An isoleucine at the end of a helix lies at the heart of this site on sporulation initiation phosphotransferase F from Bacilli, between a second helix and a short loop. The binder is a nanobody. Nothing here is measured: structures and outcomes alike are computed predictions.

Target sequence: MKGKVLIVDDQFGIRILLNEVLQKEGYDTYQAANGVHALEIVTKYSPDLVLLDMKIPGMDGIEILKRMKVIDPDIRVIIMTAYGELDMIQEAKELGALTHFAKPFDIDDIRAAVKKYIPISTN

Starting nanobody: DVQLQASGGGSVQAGGSLRLSCVASQNISKFLALGWYRQVPGSQRERVALIFLVIIGYAGSVEGRFTISRDNAKNSIYLQMNNLKPEDSAVYYCRAAGDGDYWGQGTQVTVSS

This is the structural model for those sequences.
Amino acid sequence: MKGKVLIVDDQFGIRILLNEVLQKEGYDTYQAANGVHALEIVTKYSPDLVLLDMKIPGMDGIEILKRMKVIDPDIRVIIMTAYGELDMIQEAKELGALTHFAKPFDIDDIRAAVKKYIPISTN
Amino acid sequence: DVQLQASGGGSVQAGGSLRLSCVASQNISKFLALGWYRQVPGSQRERVALIFLVIIGYAGSVEGRFTISRDNAKNSIYLQMNNLKPEDSAVYYCRAAGDGDYWGQGTQVTVSS
């Protein structure tokens, strides 16, 4: 198994698209439509990488990112934002987000970023 | 600041049990996350067990054999380790996190076949 990736996005089509792309690449994938479910998955299953949509209605994306780091200090997070969210992007980077993507995004760029940032066991 | 003191490690034969304890210098009820991690030299550390608010998670390799618990009155976090295997040998670290991230000094667990 290449690793465990959690996809957090309220839009069903985006979750399914990313899930299919990443499963085809050989990753174990998890999906959450909201932050509460995302935190449960991080606690129970310890994903290696999270794709976190910061623009889920009713969700404070920065707070969810903070809590993910509390749960797992080594967790890797890539955020997804709307174009022009410069202050949110900067705050997320200060909290340890690896990089960001604005929607609409290129699937090939997501595939490449996941491959780049997901940890590889060298035991 | 918060000090965490881990103890209870030792040597045991496969199939045996150990109970790890971690005593905090402050009230542990204020932390969002309390957990146990382990590390073998030359490897990345591994999360073993975690309490996050009311949610408990375990590494797949220890699920059903290990139990994390807490005692707020004693400011203590525990890890009950049953049916130990040689693969469980490592230094075990306790952690408390929330508005800060604190780690114990570690306690060695050695399981012989």
């Amino acid at each position: 198994m290449k690793g465990k990736v959690l996809i957090v996005d309220d839009q069903f089509g985006i979750r399914i698209l990313l899930n299919e792309v990443l499963q085809k690449e050989g990753y174990d994938t998890y999906q959450a439509a909201n932050g509460v479910h995302a935190l449960e998955i991080v606690t129970k299953y310890s994903p290696d990488l999270v794709l976190l949509d910061m623009k889920i209605p009713g969700m404070d994306g920065i707070e969810i990112l903070k809590r993910m780091k509390v749960i797992d200090p080594d967790i890797r997070v890539i955020i997804m934002t709307a174009y022009g969210e410069l202050d949110m992007i900067q705050e997320a980077k200060e909290l340890g987000a690896l990089t960001h993507f604005a929607k609409p995004f290129d699937i090939d760029d997501i595939r490449a970023a996941v491959k780049k940032y997901i940890p590889i066991s060298t035991n | 600041d918060v000090q965490l003191q881990a103890s209870g490690g030792g040597s045991v034969q496969a199939g045996g049990s150990l109970r790890l304890s971690c005593v905090a210098s402050q009230n542990i009820s204020k932390f969002l996350a309390l957990g146990w991690y382990r590390q073998v030299p030359g490897s990345q550390r591994e999360r073993v067990a975690l309490i996050f608010l009311v949610i408990i998670g375990y590494a797949g390799s220890v699920e059903g054999r290990f139990t994390i618990s807490r005692d707020n009155a004693k400011n203590s976090i525990y890890l009950q380790m049953n049916n130990l295997k040689p693969e469980d040998s490592a230094v075990y670290y306790c952690r408390a996190a929330g508005d800060g991230d604190y780690w114990g000094q570690g306690t060695q667990v050695t399981v012989s076949s």

Numbering runs sequentially along each chain, without an antibody scheme, which makes that isoleucine the target's Ile71. Each mutant is made from, and compared with, the best design so far, called the incumbent.

The predicted consequence of p.Leu32Phe with p.Arg95Lys is greatly weakened binding. In the incumbent, Leu32 of CDR1 rests on target Val70, while Arg95 of CDR3 hydrogen-bonds to the target backbone at Val70 and Ile71 and lies against Pro73. The mutant has no reliable pose. Lysine may fail to reproduce arginine's spread of hydrogen bonds, but the bulkier phenylalanine could also be responsible.

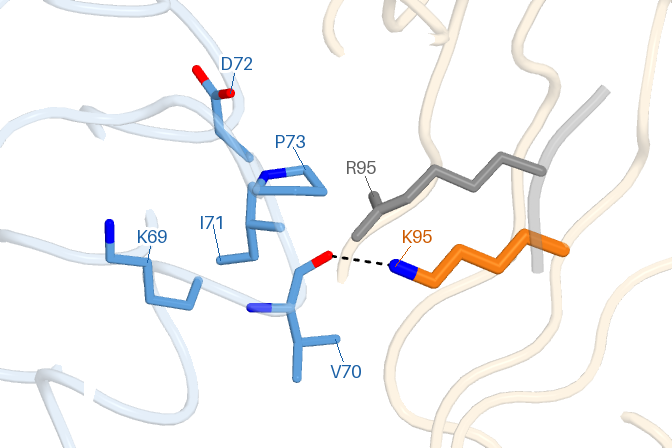
The p.Arg95Lys replacement near target Val70, Ile71 and Pro73, with the old side chain gray, the new one orange and target residues blue. Each close-up shows one of several predicted models, with close polar atoms joined by dashes; the text follows the consensus of the predictions, so the two can differ.

The p.Arg95Trp mutant looks, in the model, like a far worse binder than the incumbent. It cannot be placed with confidence, which suggests that a rigid indole is a poor substitute for a flexible hydrogen-bond donor at this helix end.

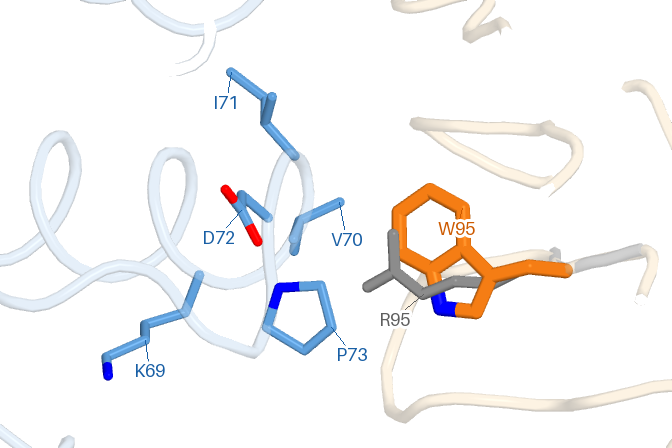
The p.Arg95Trp mutant laid onto the earlier pose, beside target Lys69 to Pro73.

With p.Leu50Met and p.Phe52Tyr, both in CDR2, predicted binding improves. Methionine keeps leucine's contact with target Ile71. Tyrosine covers target Leu39, Thr43 and Ile71 as phenylalanine does, and adds a hydrogen bond to Arg67. That bond is a plausible source of the gain, although the replacements are not separated. Both pass into the new incumbent.

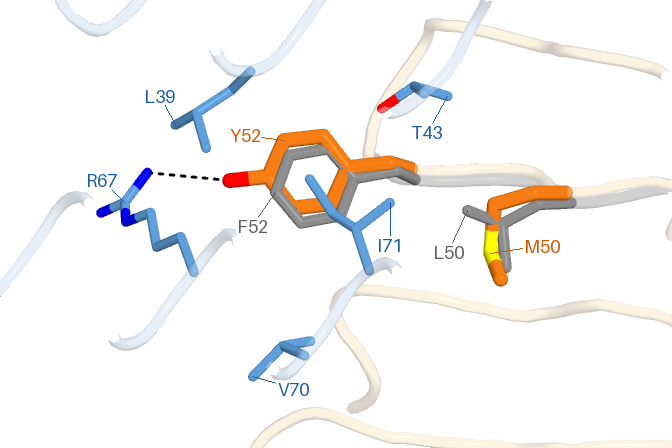
The p.Phe52Tyr and p.Leu50Met replacements among target Leu39, Thr43, Arg67 and Ile71.

Should the binder carry p.Tyr52Ser and p.Ile56Asn, its affinity is expected to hold about steady. Serine retains target Thr43 and Ile71 but gives up Leu39 and Arg67, while CDR2 position 56 remains marginal. Binder Met50 leaves Ile71, and the salt bridge from framework Arg45 to target Asp74 disappears. New contacts from binder Leu32 to target Arg67 and Ile71 may compensate. The incumbent stays.

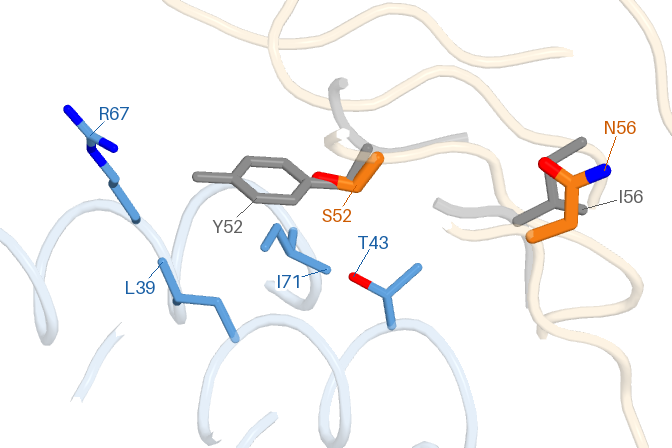
The p.Tyr52Ser and p.Ile56Asn replacements with target Leu39, Thr43, Arg67 and Ile71.

The modelled verdict on p.Met50His with p.Ile55Val is probably a large loss in affinity. Histidine trades target Ile71 for packing and a backbone hydrogen bond at Thr43. In CDR2, the shorter Val55 keeps target Thr43 and Lys44 but no longer reaches Glu40. Binder Tyr52 also loses its bond to Arg67, and a new bond from framework Arg47 to the Ile71 backbone apparently cannot make up the difference.

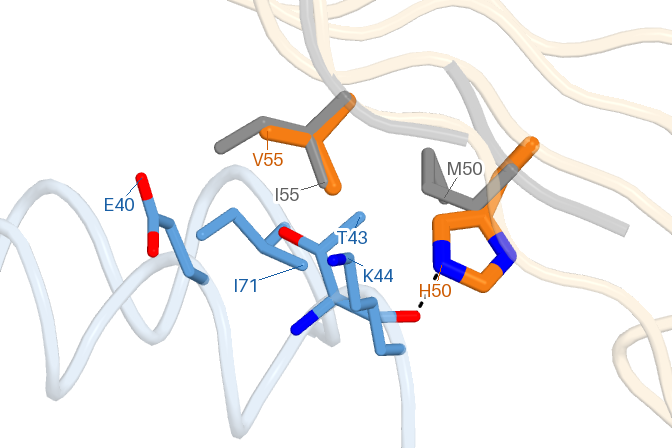
The p.Ile55Val and p.Met50His replacements with target Glu40, Thr43, Lys44 and Ile71.

The computed consequence of p.Tyr52Leu is much weaker binding, and no dependable pose emerges. Leucine offers neither tyrosine's flat ring nor its hydroxyl for target Arg67, so hydrophobicity alone seems insufficient here.

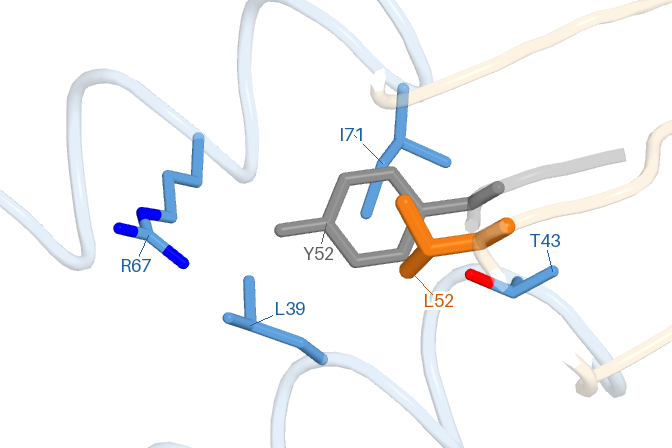
The p.Tyr52Leu replacement beside target Leu39, Thr43, Arg67 and Ile71.

The mutant with p.Tyr52Glu and p.Gly98Asn is predicted to be a far worse binder than the incumbent. Glutamate puts a charge where the ring meets target Leu39 and Ile71, and asparagine adds a side chain where CDR3 only grazes Val70. Either could be costly, and the pose is too uncertain to tell.

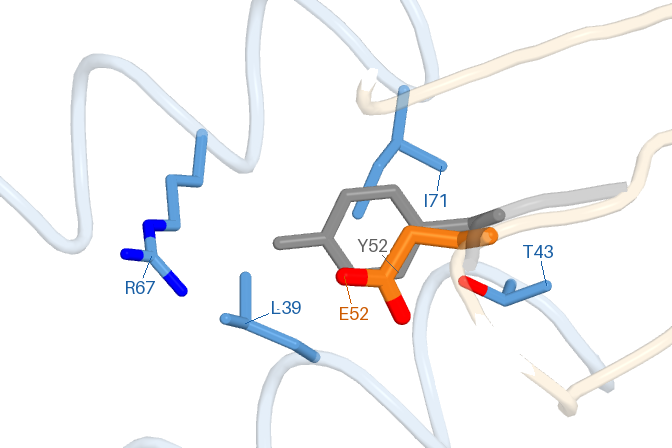
The p.Tyr52Glu replacement beside target Leu39, Thr43, Arg67 and Ile71.

For p.Val54Thr with p.Ile56Thr, modelled binding improves, and both are carried forward. Before and after, CDR2 position 54 has no lasting contact and position 56 merely brushes target Thr43 and Lys44. Threonine makes these sites more polar while preserving their branched shape, but the contacts do not explain the gain.

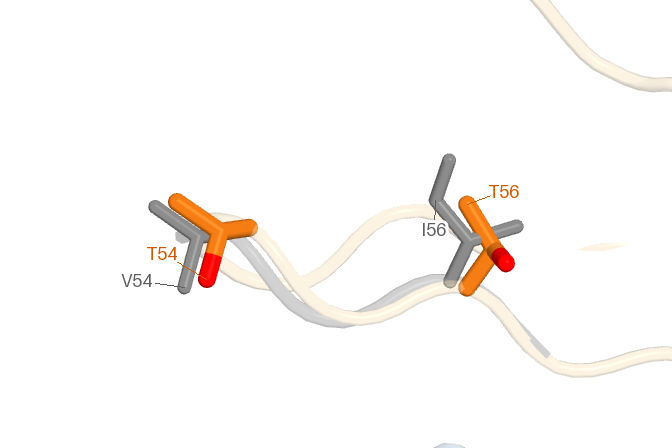
The p.Ile56Thr and p.Val54Thr replacements, with no target residue near enough to draw.

Should the binder carry p.Met50Leu and p.Tyr52Asp, its predicted affinity falls steeply. Leucine touches target Thr43 and Ile71, and aspartate forms a salt bridge with Arg67, but the ring's packing is gone and the pose shifts. Binder Arg47, Thr54 and Ile55 find new partners, while Ala33 loses target Val70, Arg45 loses Asp74 and Ile55 loses Thr43. A new charge pair seems a poor exchange for the original fit.

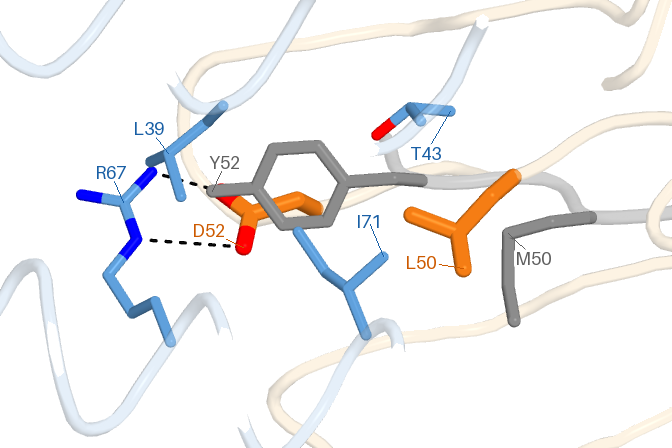
The p.Tyr52Asp and p.Met50Leu replacements with target Leu39, Thr43, Arg67 and Ile71.

The expected consequence of p.Tyr52Arg is severely weakened binding. No trustworthy pose remains, but a positive charge would plausibly be unwelcome where tyrosine lies between nonpolar side chains and the target's own Arg67.

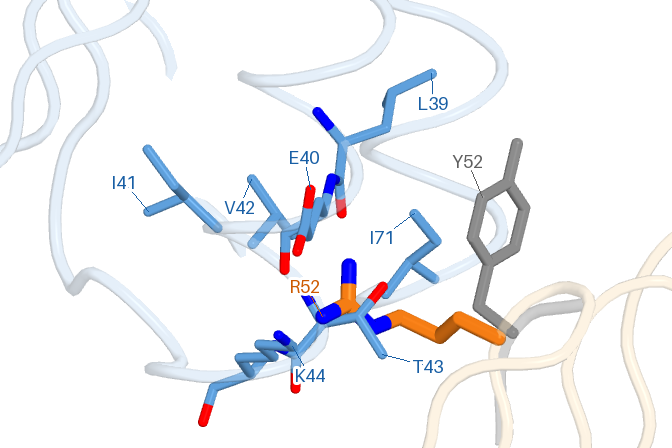
The p.Tyr52Arg mutant laid onto the earlier pose, near target Leu39 to Lys44 and Ile71.

The mutant with p.Gly57Tyr and p.Asp101Tyr looks, by computation, like a worse binder than the incumbent. Two marginal positions now engage: CDR2 Tyr57 meets target Thr43, Lys44 and Ser46, and CDR3 Tyr101 meets Lys69 and Val70. Binder Tyr37 and Ala97 also gain packing, yet Tyr52 loses its bond to target Arg67. Added bulk at the rim may disturb the center.

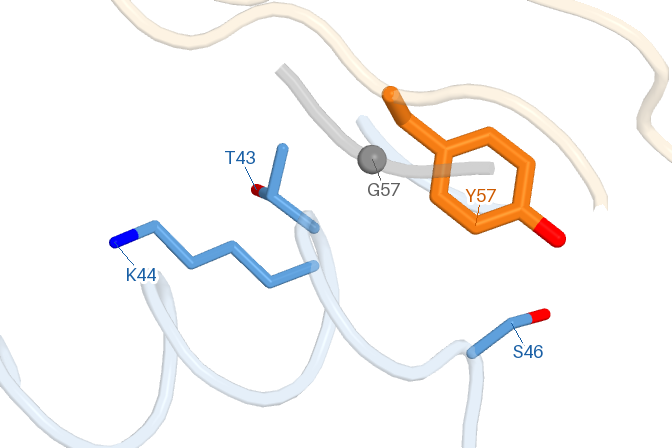
The p.Gly57Tyr replacement beside target Thr43, Lys44 and Ser46.

With p.Thr56Ile and p.Asp99Glu, predicted binding persists essentially unchanged. Binder position 56 still only skims target Thr43 and Lys44, and neither acid at CDR3 position 99 finds a steady partner. Neither replacement is kept.

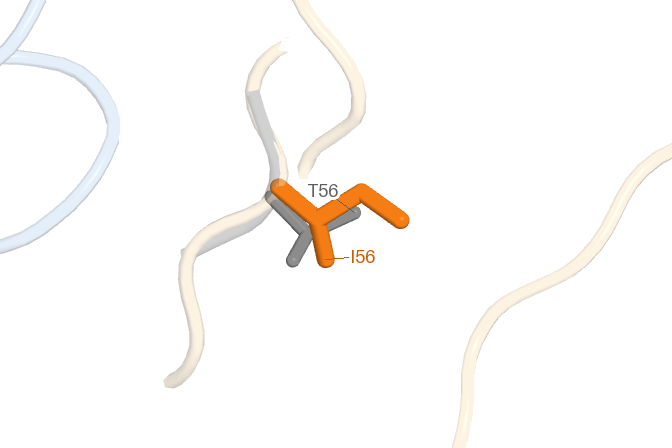
The p.Thr56Ile replacement, with no target residue close enough to show.

Should the binder carry p.Met50Ile, its affinity is expected to rise. Isoleucine maintains the contact with target Ile71, and framework Tyr37 gains packing against target Pro73. A shorter, less flexible side chain may let the surfaces settle together more closely. This mutant becomes the incumbent.

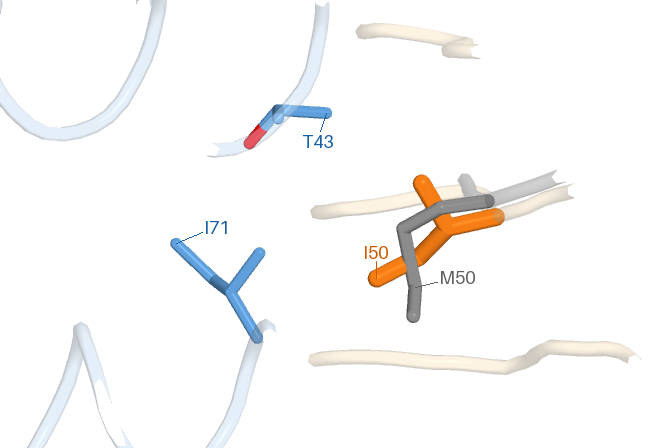
The p.Met50Ile replacement beside target Thr43 and Ile71.

The computed reading of p.Ala33Ser with p.Ile50Val is probably a gain in affinity. In CDR1, serine preserves alanine's contact with target Val70 and adds a hydrogen bond to its backbone, apt chemistry for a helix end, where carbonyls often lack partners. Binder position 50 now leans on target Thr43 instead of Ile71. The credit cannot be divided, and both replacements are kept.

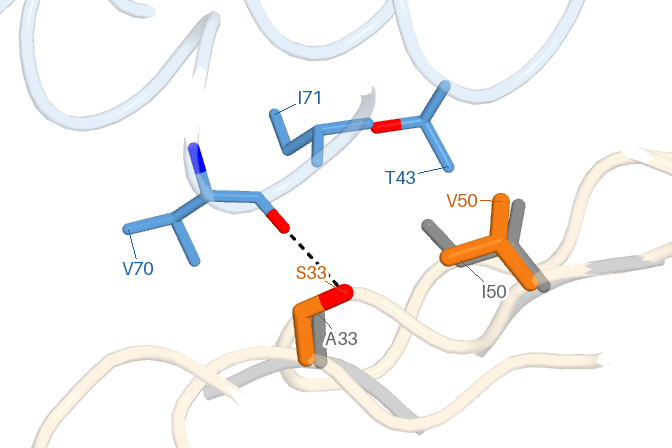
The p.Ala33Ser and p.Ile50Val replacements with target Thr43, Val70 and Ile71.

The predicted consequence of p.Tyr52Phe with p.Ile55Thr is weakened binding. Phenylalanine keeps the ring's contacts and touches target Arg67, but cannot hydrogen-bond to it. Threonine, like valine before it, retains target Thr43 and Lys44 but misses Glu40. Either loss may matter.

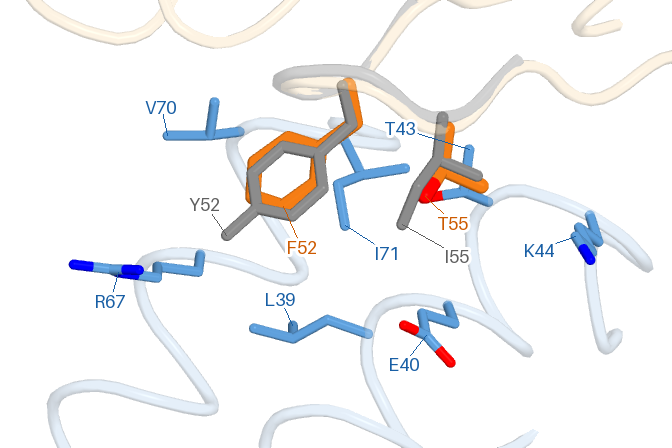
The p.Tyr52Phe and p.Ile55Thr replacements with target Leu39, Glu40, Thr43, Lys44, Arg67 and Ile71.

The mutant with p.Tyr52Ser and p.Gly57Pro is modelled as a far worse binder than the incumbent, with no credible pose. Serine at 52 is tolerated in an earlier mutant, so suspicion falls on proline, which restricts a backbone that glycine leaves free. The surrounding sequence also differs, however, and the missing ring may matter more here.

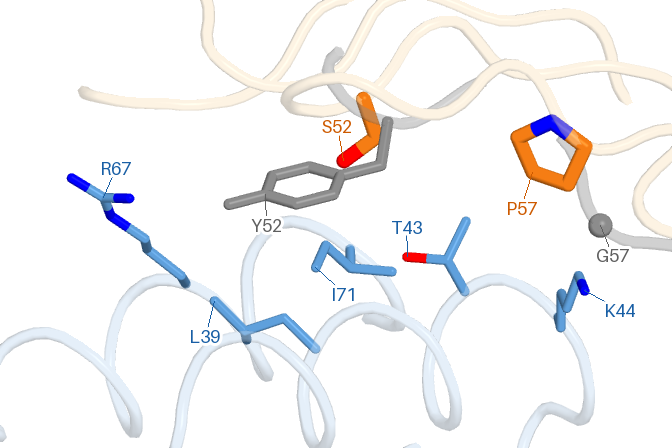
The p.Tyr52Ser and p.Gly57Pro replacements with target Leu39, Thr43, Lys44, Arg67 and Ile71.

With p.Ser33Arg, computed binding deteriorates sharply, and the binder's placement becomes uncertain. Alanine and serine both fit against target Val70, so arginine is probably too large for the space, besides displacing serine's backbone hydrogen bond.

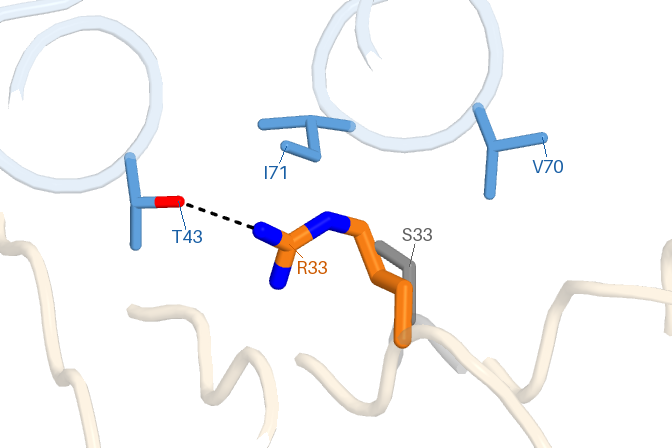
The p.Ser33Arg replacement near target Thr43, Val70 and Ile71.

Should the binder carry p.Tyr52His and p.Ile55Leu, its affinity is predicted to fall a long way. Of tyrosine's target partners, histidine keeps only Ile71, and of isoleucine's, leucine keeps only Glu40. Both let go of Thr43, which suggests that shape matters even among chemically related side chains.

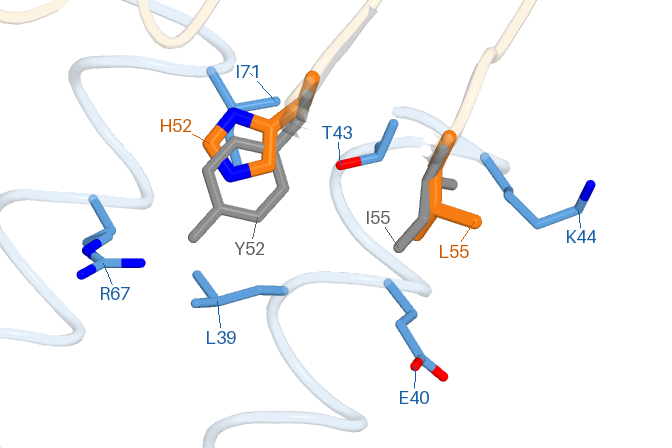
The p.Tyr52His and p.Ile55Leu replacements with target Leu39, Glu40, Thr43, Lys44, Arg67 and Ile71.

The prediction for p.Leu53Pro with p.Ala97Glu is probably a large loss in affinity, and no convincing pose is found. Binder Leu53 makes no steady contact, but proline could distort CDR2. Glutamate brings bulk and charge where Ala97 of CDR3 sits against target Val70. The two effects cannot be told apart.

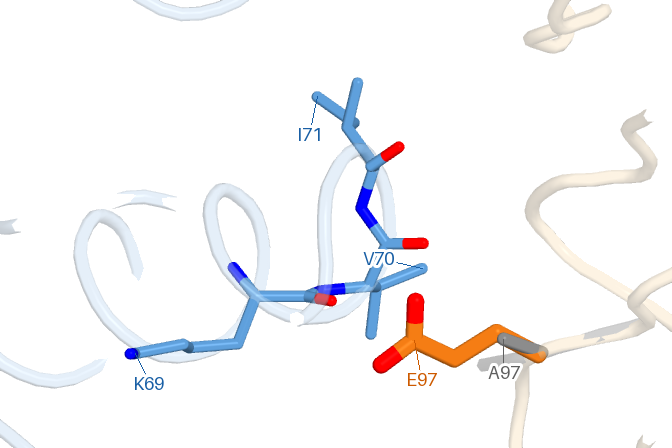
The p.Ala97Glu replacement, with the mutant laid onto the earlier pose, near target Lys69, Val70 and Ile71.

The best design overall carries p.Ala33Ser, p.Leu50Val, p.Phe52Tyr, p.Val54Thr and p.Ile56Thr. It is predicted to bind far better than the starting nanobody, through a confidently modelled interface.

Final nanobody: DVQLQASGGGSVQAGGSLRLSCVASQNISKFLSLGWYRQVPGSQRERVAVIYLTITGYAGSVEGRFTISRDNAKNSIYLQMNNLKPEDSAVYYCRAAGDGDYWGQGTQVTVSS

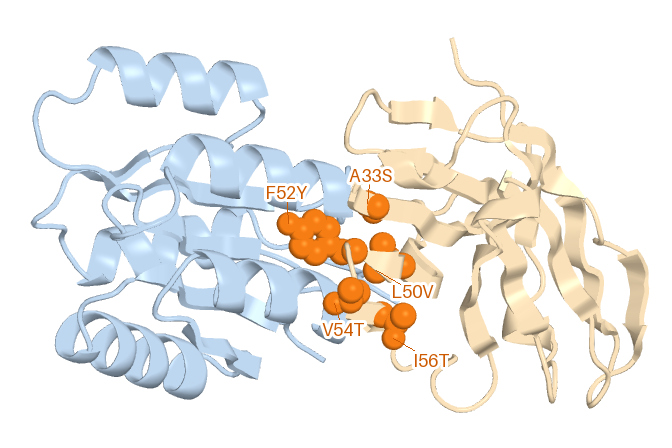
The final complex, with the target pale blue, the binder pale orange and side chains that differ from the start as orange spheres.

The predictions favor a binder that spans both helices and supplies hydrogen bonds to the backbone at their ends. Binder position 52 is best served by tyrosine, which covers target Leu39, Thr43 and Ile71 and bonds to Arg67. Beside it, the models prefer a compact, branched hydrophobe at 50, either isoleucine or valine alongside Ser33, and isoleucine at 55 to reach across target Glu40, Thr43 and Lys44. Target Val70 suits small neighbors, serine at 33 and alanine at 97, together with arginine at 95, which in the final model bonds to the target backbone at Lys69 and Val70.

The framework contributes too, although no mutant tests it. Its Tyr37 bonds to the target's Ile71 backbone and joins Trp103 against target Pro73, its Arg45 pairs with target Asp74, and its Arg47 bonds to target Val42, Thr43 and Ser46. Threonines are acceptable at the peripheral binder positions 54 and 56. The predictions disfavor charge or leucine at 52, arginine at 33 and replacing Arg95. On the weaker evidence of paired replacements, they also disfavor proline in CDR2 and large rings at the rim.